Client: The target is a Ferritin/DPS protein domain-containing protein from Pseudomonadota.

Target sequence: MMIETLVGKTIVLLNNIQLAHWQTHSYAEHEALGEFHKKLTDLNDKLVEAWQGNQNKRVHIEGGQHTLQNYRSKDHTISEIVQYQQDLSQATYNIAQQNNLNQFEDIIAVLEDMAEITSQAQYHLSLK

Starting binder sequence: HDDDDDDDDDDDDDDDDDKEELRQKAVSYALLEAKIWRFVGDLLRDAANTDDEKEKKSAYRIAKIFFINFYKITKFYLDLFLDDDDDDDDDDD

Consultant: All structures and binding effects discussed here are computed predictions, not experimental measurements.

Client: What does D52N+I62K do to the binder?

Consultant: The predicted effect is strongly negative, and no reliable pose emerges. In the baseline, loop residue D52 hydrogen-bonds to target N102, while I62 in helix 2 sits against target A96, L101 and I108. A charged lysine probably suits that nonpolar patch poorly, though either edit could contribute.

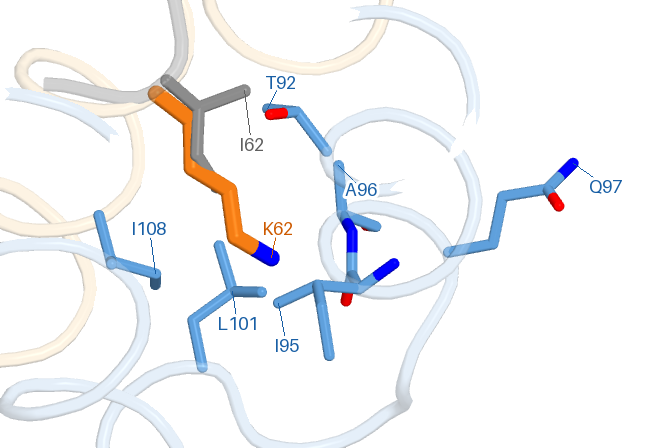
I62K laid onto the earlier pose near target A96, L101 and I108, with the old side chain gray, the new one orange and target residues blue. Only one of the repeated predictions is pictured each time, with dashes for its possible hydrogen bonds; the text follows the consensus of the predictions, so the two can differ.

Client: What about K54R+I65R, both in helix 2?

Consultant: This mutant is predicted to bind far worse. R54 keeps the salt bridge to target E105. I65 lies against target T92, L111 and E112, but R65 retains only E112, and the binder's hydrogen bonds to target N102 vanish. Losing the nonpolar packing at 65 is the likelier cause.

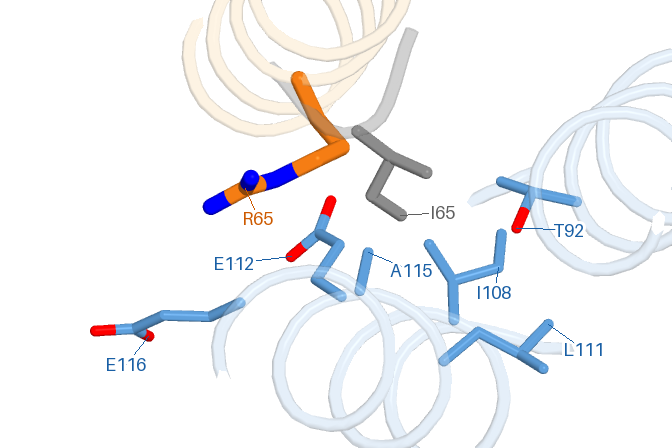
I65R near target T92, L111 and E112.

Client: And Y29F+E33R in helix 1?

Consultant: It is expected to be a much weaker binder, and it docks differently. Residue 29 moves from target Q86 to Q85 and S89. R33 forms a salt bridge with target E112, where E33 has no lasting contact. The new charge pair may draw the binder out of position.

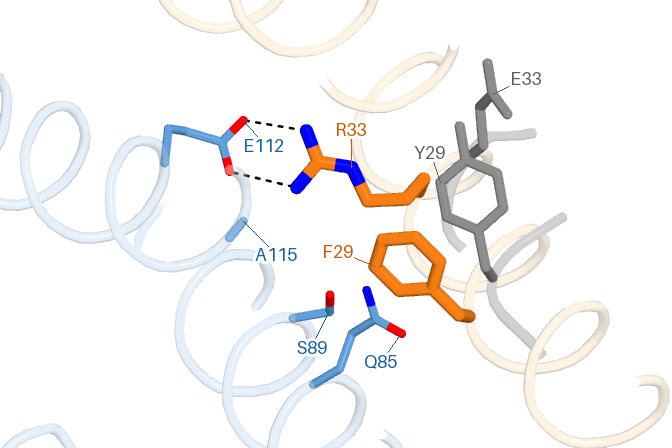
Y29F+E33R near target Q85, S89 and E112, with the old binder laid onto the new pose.

Client: How does K64Y+F66T fare?

Consultant: It is computed to be highly unfavorable, leaving no dependable pose. Both sites are in helix 2. Tyrosine cannot reproduce K64's salt bridges to target E112 and E116, and threonine is probably too small to cover target S89, T92 and Y93 as F66 does.

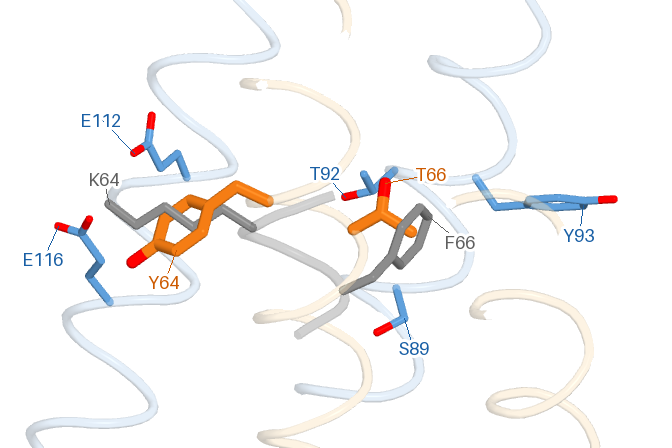
K64Y+F66T laid onto the earlier pose near target S89, T92, Y93, E112 and E116.

Client: What happens with R61K+F70Q on the same helix?

Consultant: Predicted binding is far worse, again without a trustworthy pose. R61 lies along target I108 and A109 and pairs with E112. Lysine keeps the charge but lacks the broad guanidinium group. F70 only grazes target S89, but might support the binder's fold, so the cause stays open.

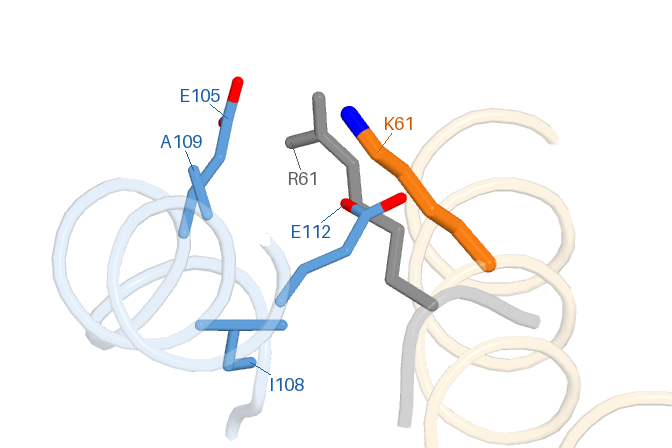
R61K laid onto the earlier pose near target I108, A109 and E112.

Client: What of I65V+F76Y, also in helix 2?

Consultant: The predicted effect is neutral. V65 keeps target T92 and E112 and trades L111 for A115, while Y76 covers target I78, S79 and V82 as phenylalanine does. Preserving each side chain's character seems sufficient. The starting design remains the baseline.

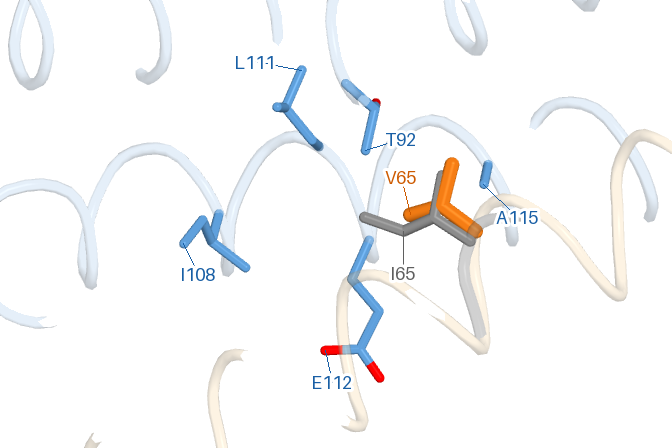
I65V near target T92, L111, E112 and A115.

Client: How about E55Y+K72D?

Consultant: This mutant is predicted to bind better and becomes the baseline. Near the start of helix 2, Y55 keeps the backbone hydrogen bond to target N102 and adds packing against L101. Farther along, K72 simply rests against target S119 and Q122, whereas D72 hydrogen-bonds to Q85 and S119 and still touches Q122. Either the added nonpolar cover or the carboxylate's fit among polar groups could explain the gain.

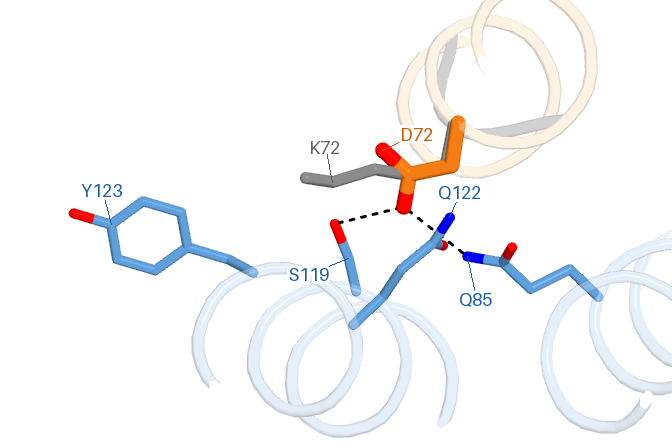
K72D near target Q85, S119 and Q122.

Client: What does I36E+I73K do from there?

Consultant: The predicted effect is negative. E36 in helix 1 still meets target Y93. In helix 2, I73 fits against target V82, Q85 and Q86; K73 keeps V82 and hydrogen-bonds to Q86 but loses the other packing. Binder L32 also leaves target Q90. Charges seem poor substitutes for this nonpolar surface.

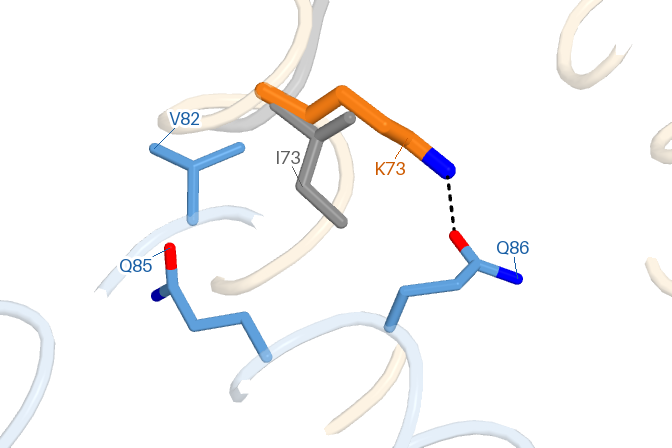
I73K near target V82, Q85 and Q86.

Client: And K25R+W37T in helix 1?

Consultant: It is expected to be a stronger binder, so both edits join the baseline. K25 only brushes target Q83 and Q86, while R25 settles against Q83 and forms a salt bridge with E80. Neither residue at 37 holds a target contact. Arginine's reach is the more visible explanation, though W37T may act indirectly.

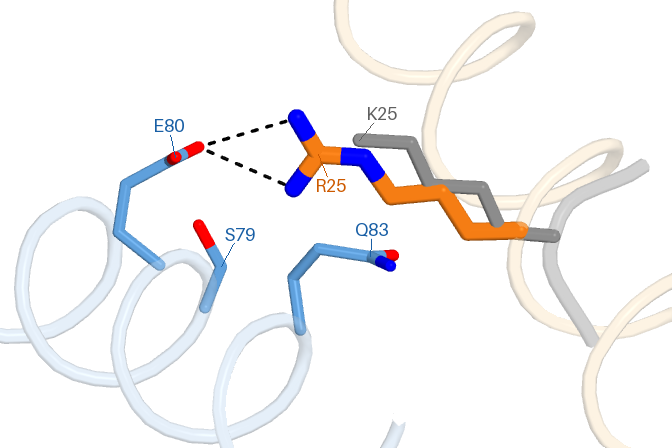
K25R near target E80 and Q83.

Client: What comes of K35E+L82P?

Consultant: Predicted binding is about the same, so the baseline stays. In helix 1, E35 keeps lysine's packing against target Y93 and adds a hydrogen bond to it. Proline can disrupt helices, but binder position 82 in helix 2 has no persistent target contact before or after.

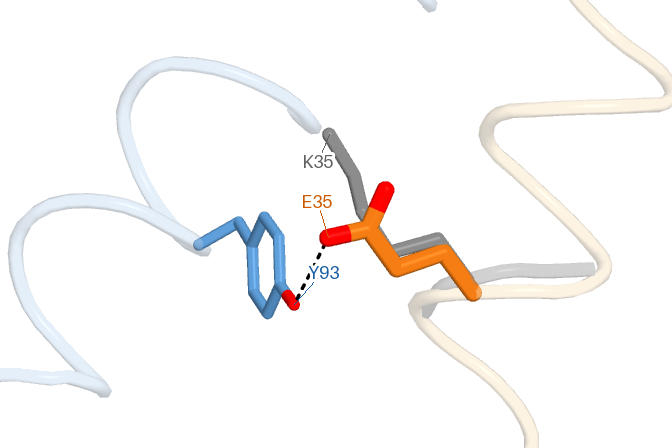
K35E beside target Y93.

Client: What if the pair is K35E+Y71R?

Consultant: The computed effect is neutral. E35 again hydrogen-bonds to target Y93, and R71 in helix 2 bonds to target S119, where Y71 has no stable contact. Such bonds may merely replace bonds to water. Neither edit is kept.

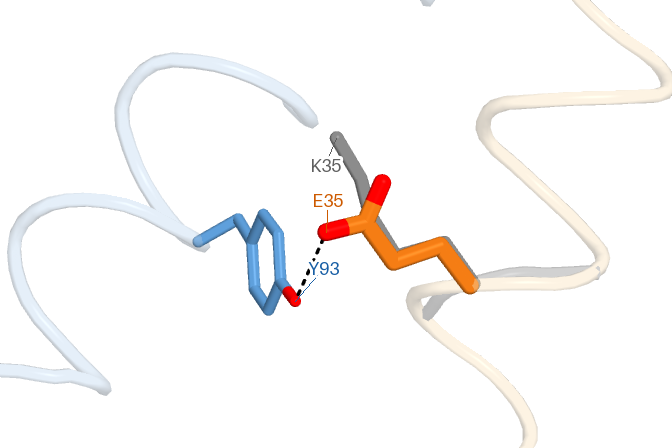
K35E next to target Y93.

Client: How does S58T+K64L in helix 2 compare?

Consultant: It is predicted to bind about as well as the baseline, which stands. T58 adds target I108 to serine's contact with L101. L64 still touches target E112 but gives up the salt bridges to E112 and E116. Those appear dispensable, which points toward F66T in the K64Y+F66T result without proving it.

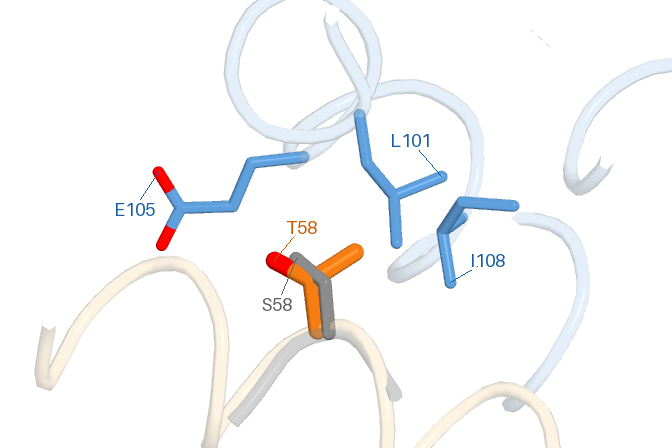
S58T near target L101 and I108.

Client: And K35E+I62V?

Consultant: No real change is predicted, and it is not adopted. E35 makes its usual bond to target Y93. V62 loses target L101 but holds T92, A96 and I108, so this patch seems to accept a smaller nonpolar residue.

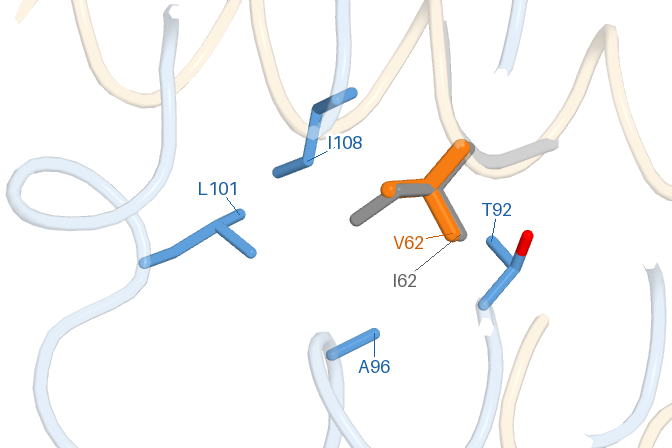
I62V near target T92, A96, L101 and I108.

Client: What about S58T+F76Y?

Consultant: The predicted effect is neutral, leaving the baseline in place. T58 gains target I108, and Y76 preserves the ring's contacts with target I78, S79 and V82. Meanwhile binder I62 loses target T92 and binder I65 loses target A115, so packing seems merely redistributed.

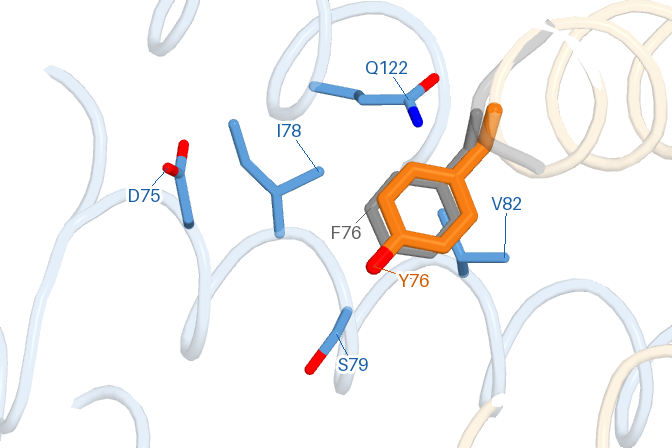
F76Y near target I78, S79 and V82.

Client: What does A59L+I73V do in helix 2?

Consultant: It is computed to be unfavorable. L59 rests against target L101, which alanine scarcely reaches, but V73 keeps only target V82 and Q86, losing Q85. Both weaker mutants at 73 lose that Q85 packing, suggesting that isoleucine's shape matters, although each carries a second edit.

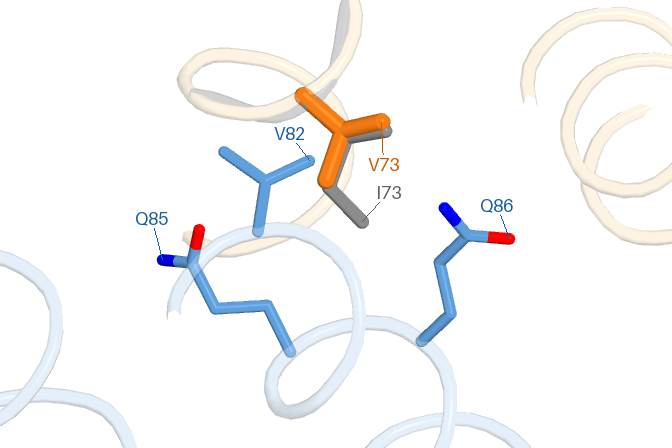
I73V near target V82, Q85 and Q86.

Client: How does D18H+K54R turn out?

Consultant: Predicted binding is essentially unchanged, and the baseline holds. In helix 1, H18 gives up aspartate's salt bridge to target R72. R54 keeps its bridge to target E105 and adds a hydrogen bond to the N102 backbone. Its tolerance here supports I65R as the main problem in K54R+I65R.

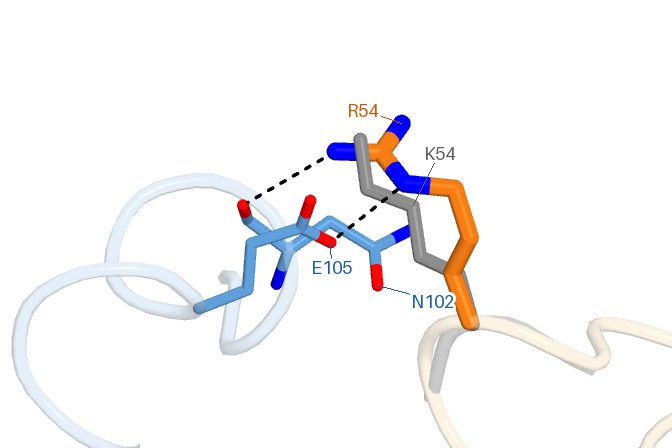
K54R near target N102 and E105.

Client: And Y29W+I62V?

Consultant: It is expected to be an equally strong binder, and is not carried forward. W29 keeps target Q86 and adds S89, while V62 again lets go of target L101. Position 29 apparently has room for a larger ring.

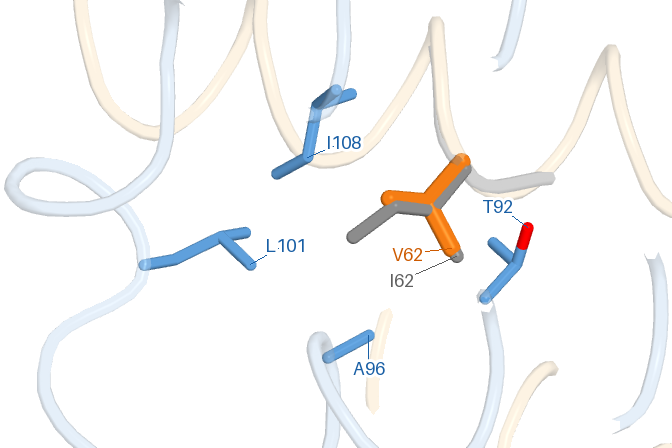
I62V beside target T92, A96, L101 and I108.

Client: What is the effect of R25Y+I62Q?

Consultant: The predicted effect is strongly negative. Y25 touches target Q83 and makes a backbone hydrogen bond to Q86, but loses the E80 salt bridge. Q62 keeps only target I108, and the binder's nearby links through D52, K54 and Y55 to target N102, E105 and L101 break. Considering lysine and valine too, position 62 seems to need a nonpolar residue, though R25Y may share the blame.

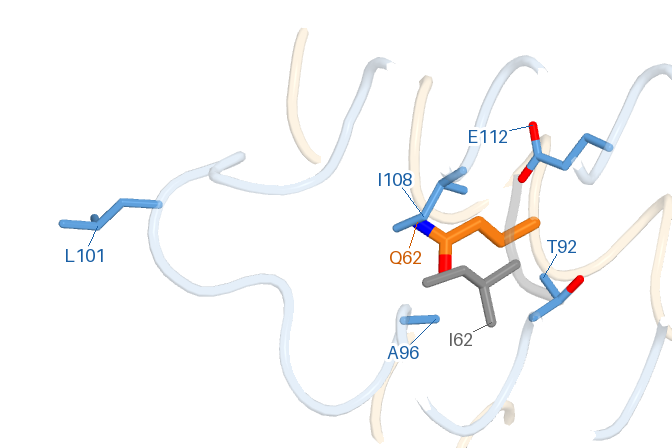
I62Q near target T92, A96, L101 and I108.

Client: What about R25K+F76L?

Consultant: This mutant is predicted to bind worse. K25 hydrogen-bonds to target Q83 but loses the bridge to E80. L76 keeps target S79 and V82 but misses I78, which both aromatic rings reach. Either loss could matter.

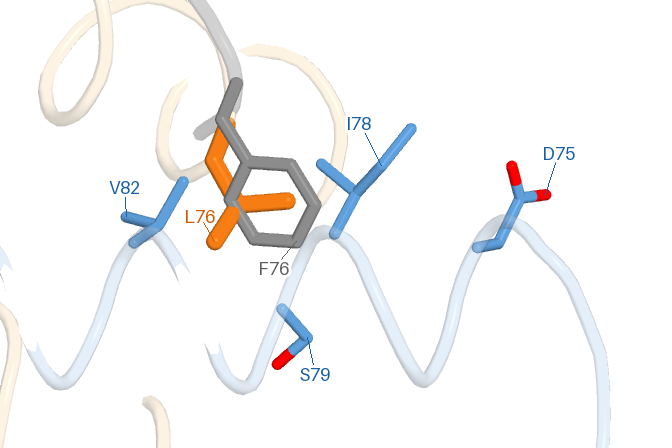
F76L near target I78, S79 and V82.

Client: Which design is best overall, and what does this target want?

Consultant: The baseline carrying K25R+W37T+E55Y+K72D is best, and is predicted to bind better than the start, with a confidently modelled interface.

Its sequence: HDDDDDDDDDDDDDDDDDKEELRQRAVSYALLEAKITRFVGDLLRDAANTDDEKYKKSAYRIAKIFFINFYDITKFYLDLFLDDDDDDDDDDD

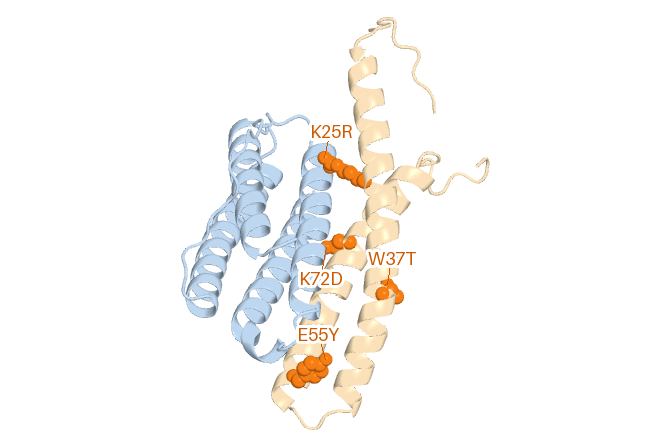
The whole final complex, with the target pale blue, the binder pale orange and side chains that differ from the start as orange spheres.

Consultant: The predictions favor a nonpolar stripe along binder helix 2. That means isoleucine or valine at 62 and 65 against the target surface around T92, A96 and I108, phenylalanine at 66 against target Y93, isoleucine at 73 against target V82 and Q85, and phenylalanine or tyrosine at 76 reaching target I78. In helix 1, binder I36 and F39 also cover target Y93.

Around that stripe, the favored design has R25 paired with target E80, a positive residue at 54 with target E105, R61 with target E112, Y55 on target L101, and D72 bonding to target Q85 and S119. The predictions argue against charged or polar residues at 62, 65 and 73, against shrinking 66, 73 or 76, and against arginine at 33, while extra hydrogen bonds from 35 and 71 bring no evident gain. Since every mutant carries paired edits, these preferences are inferences.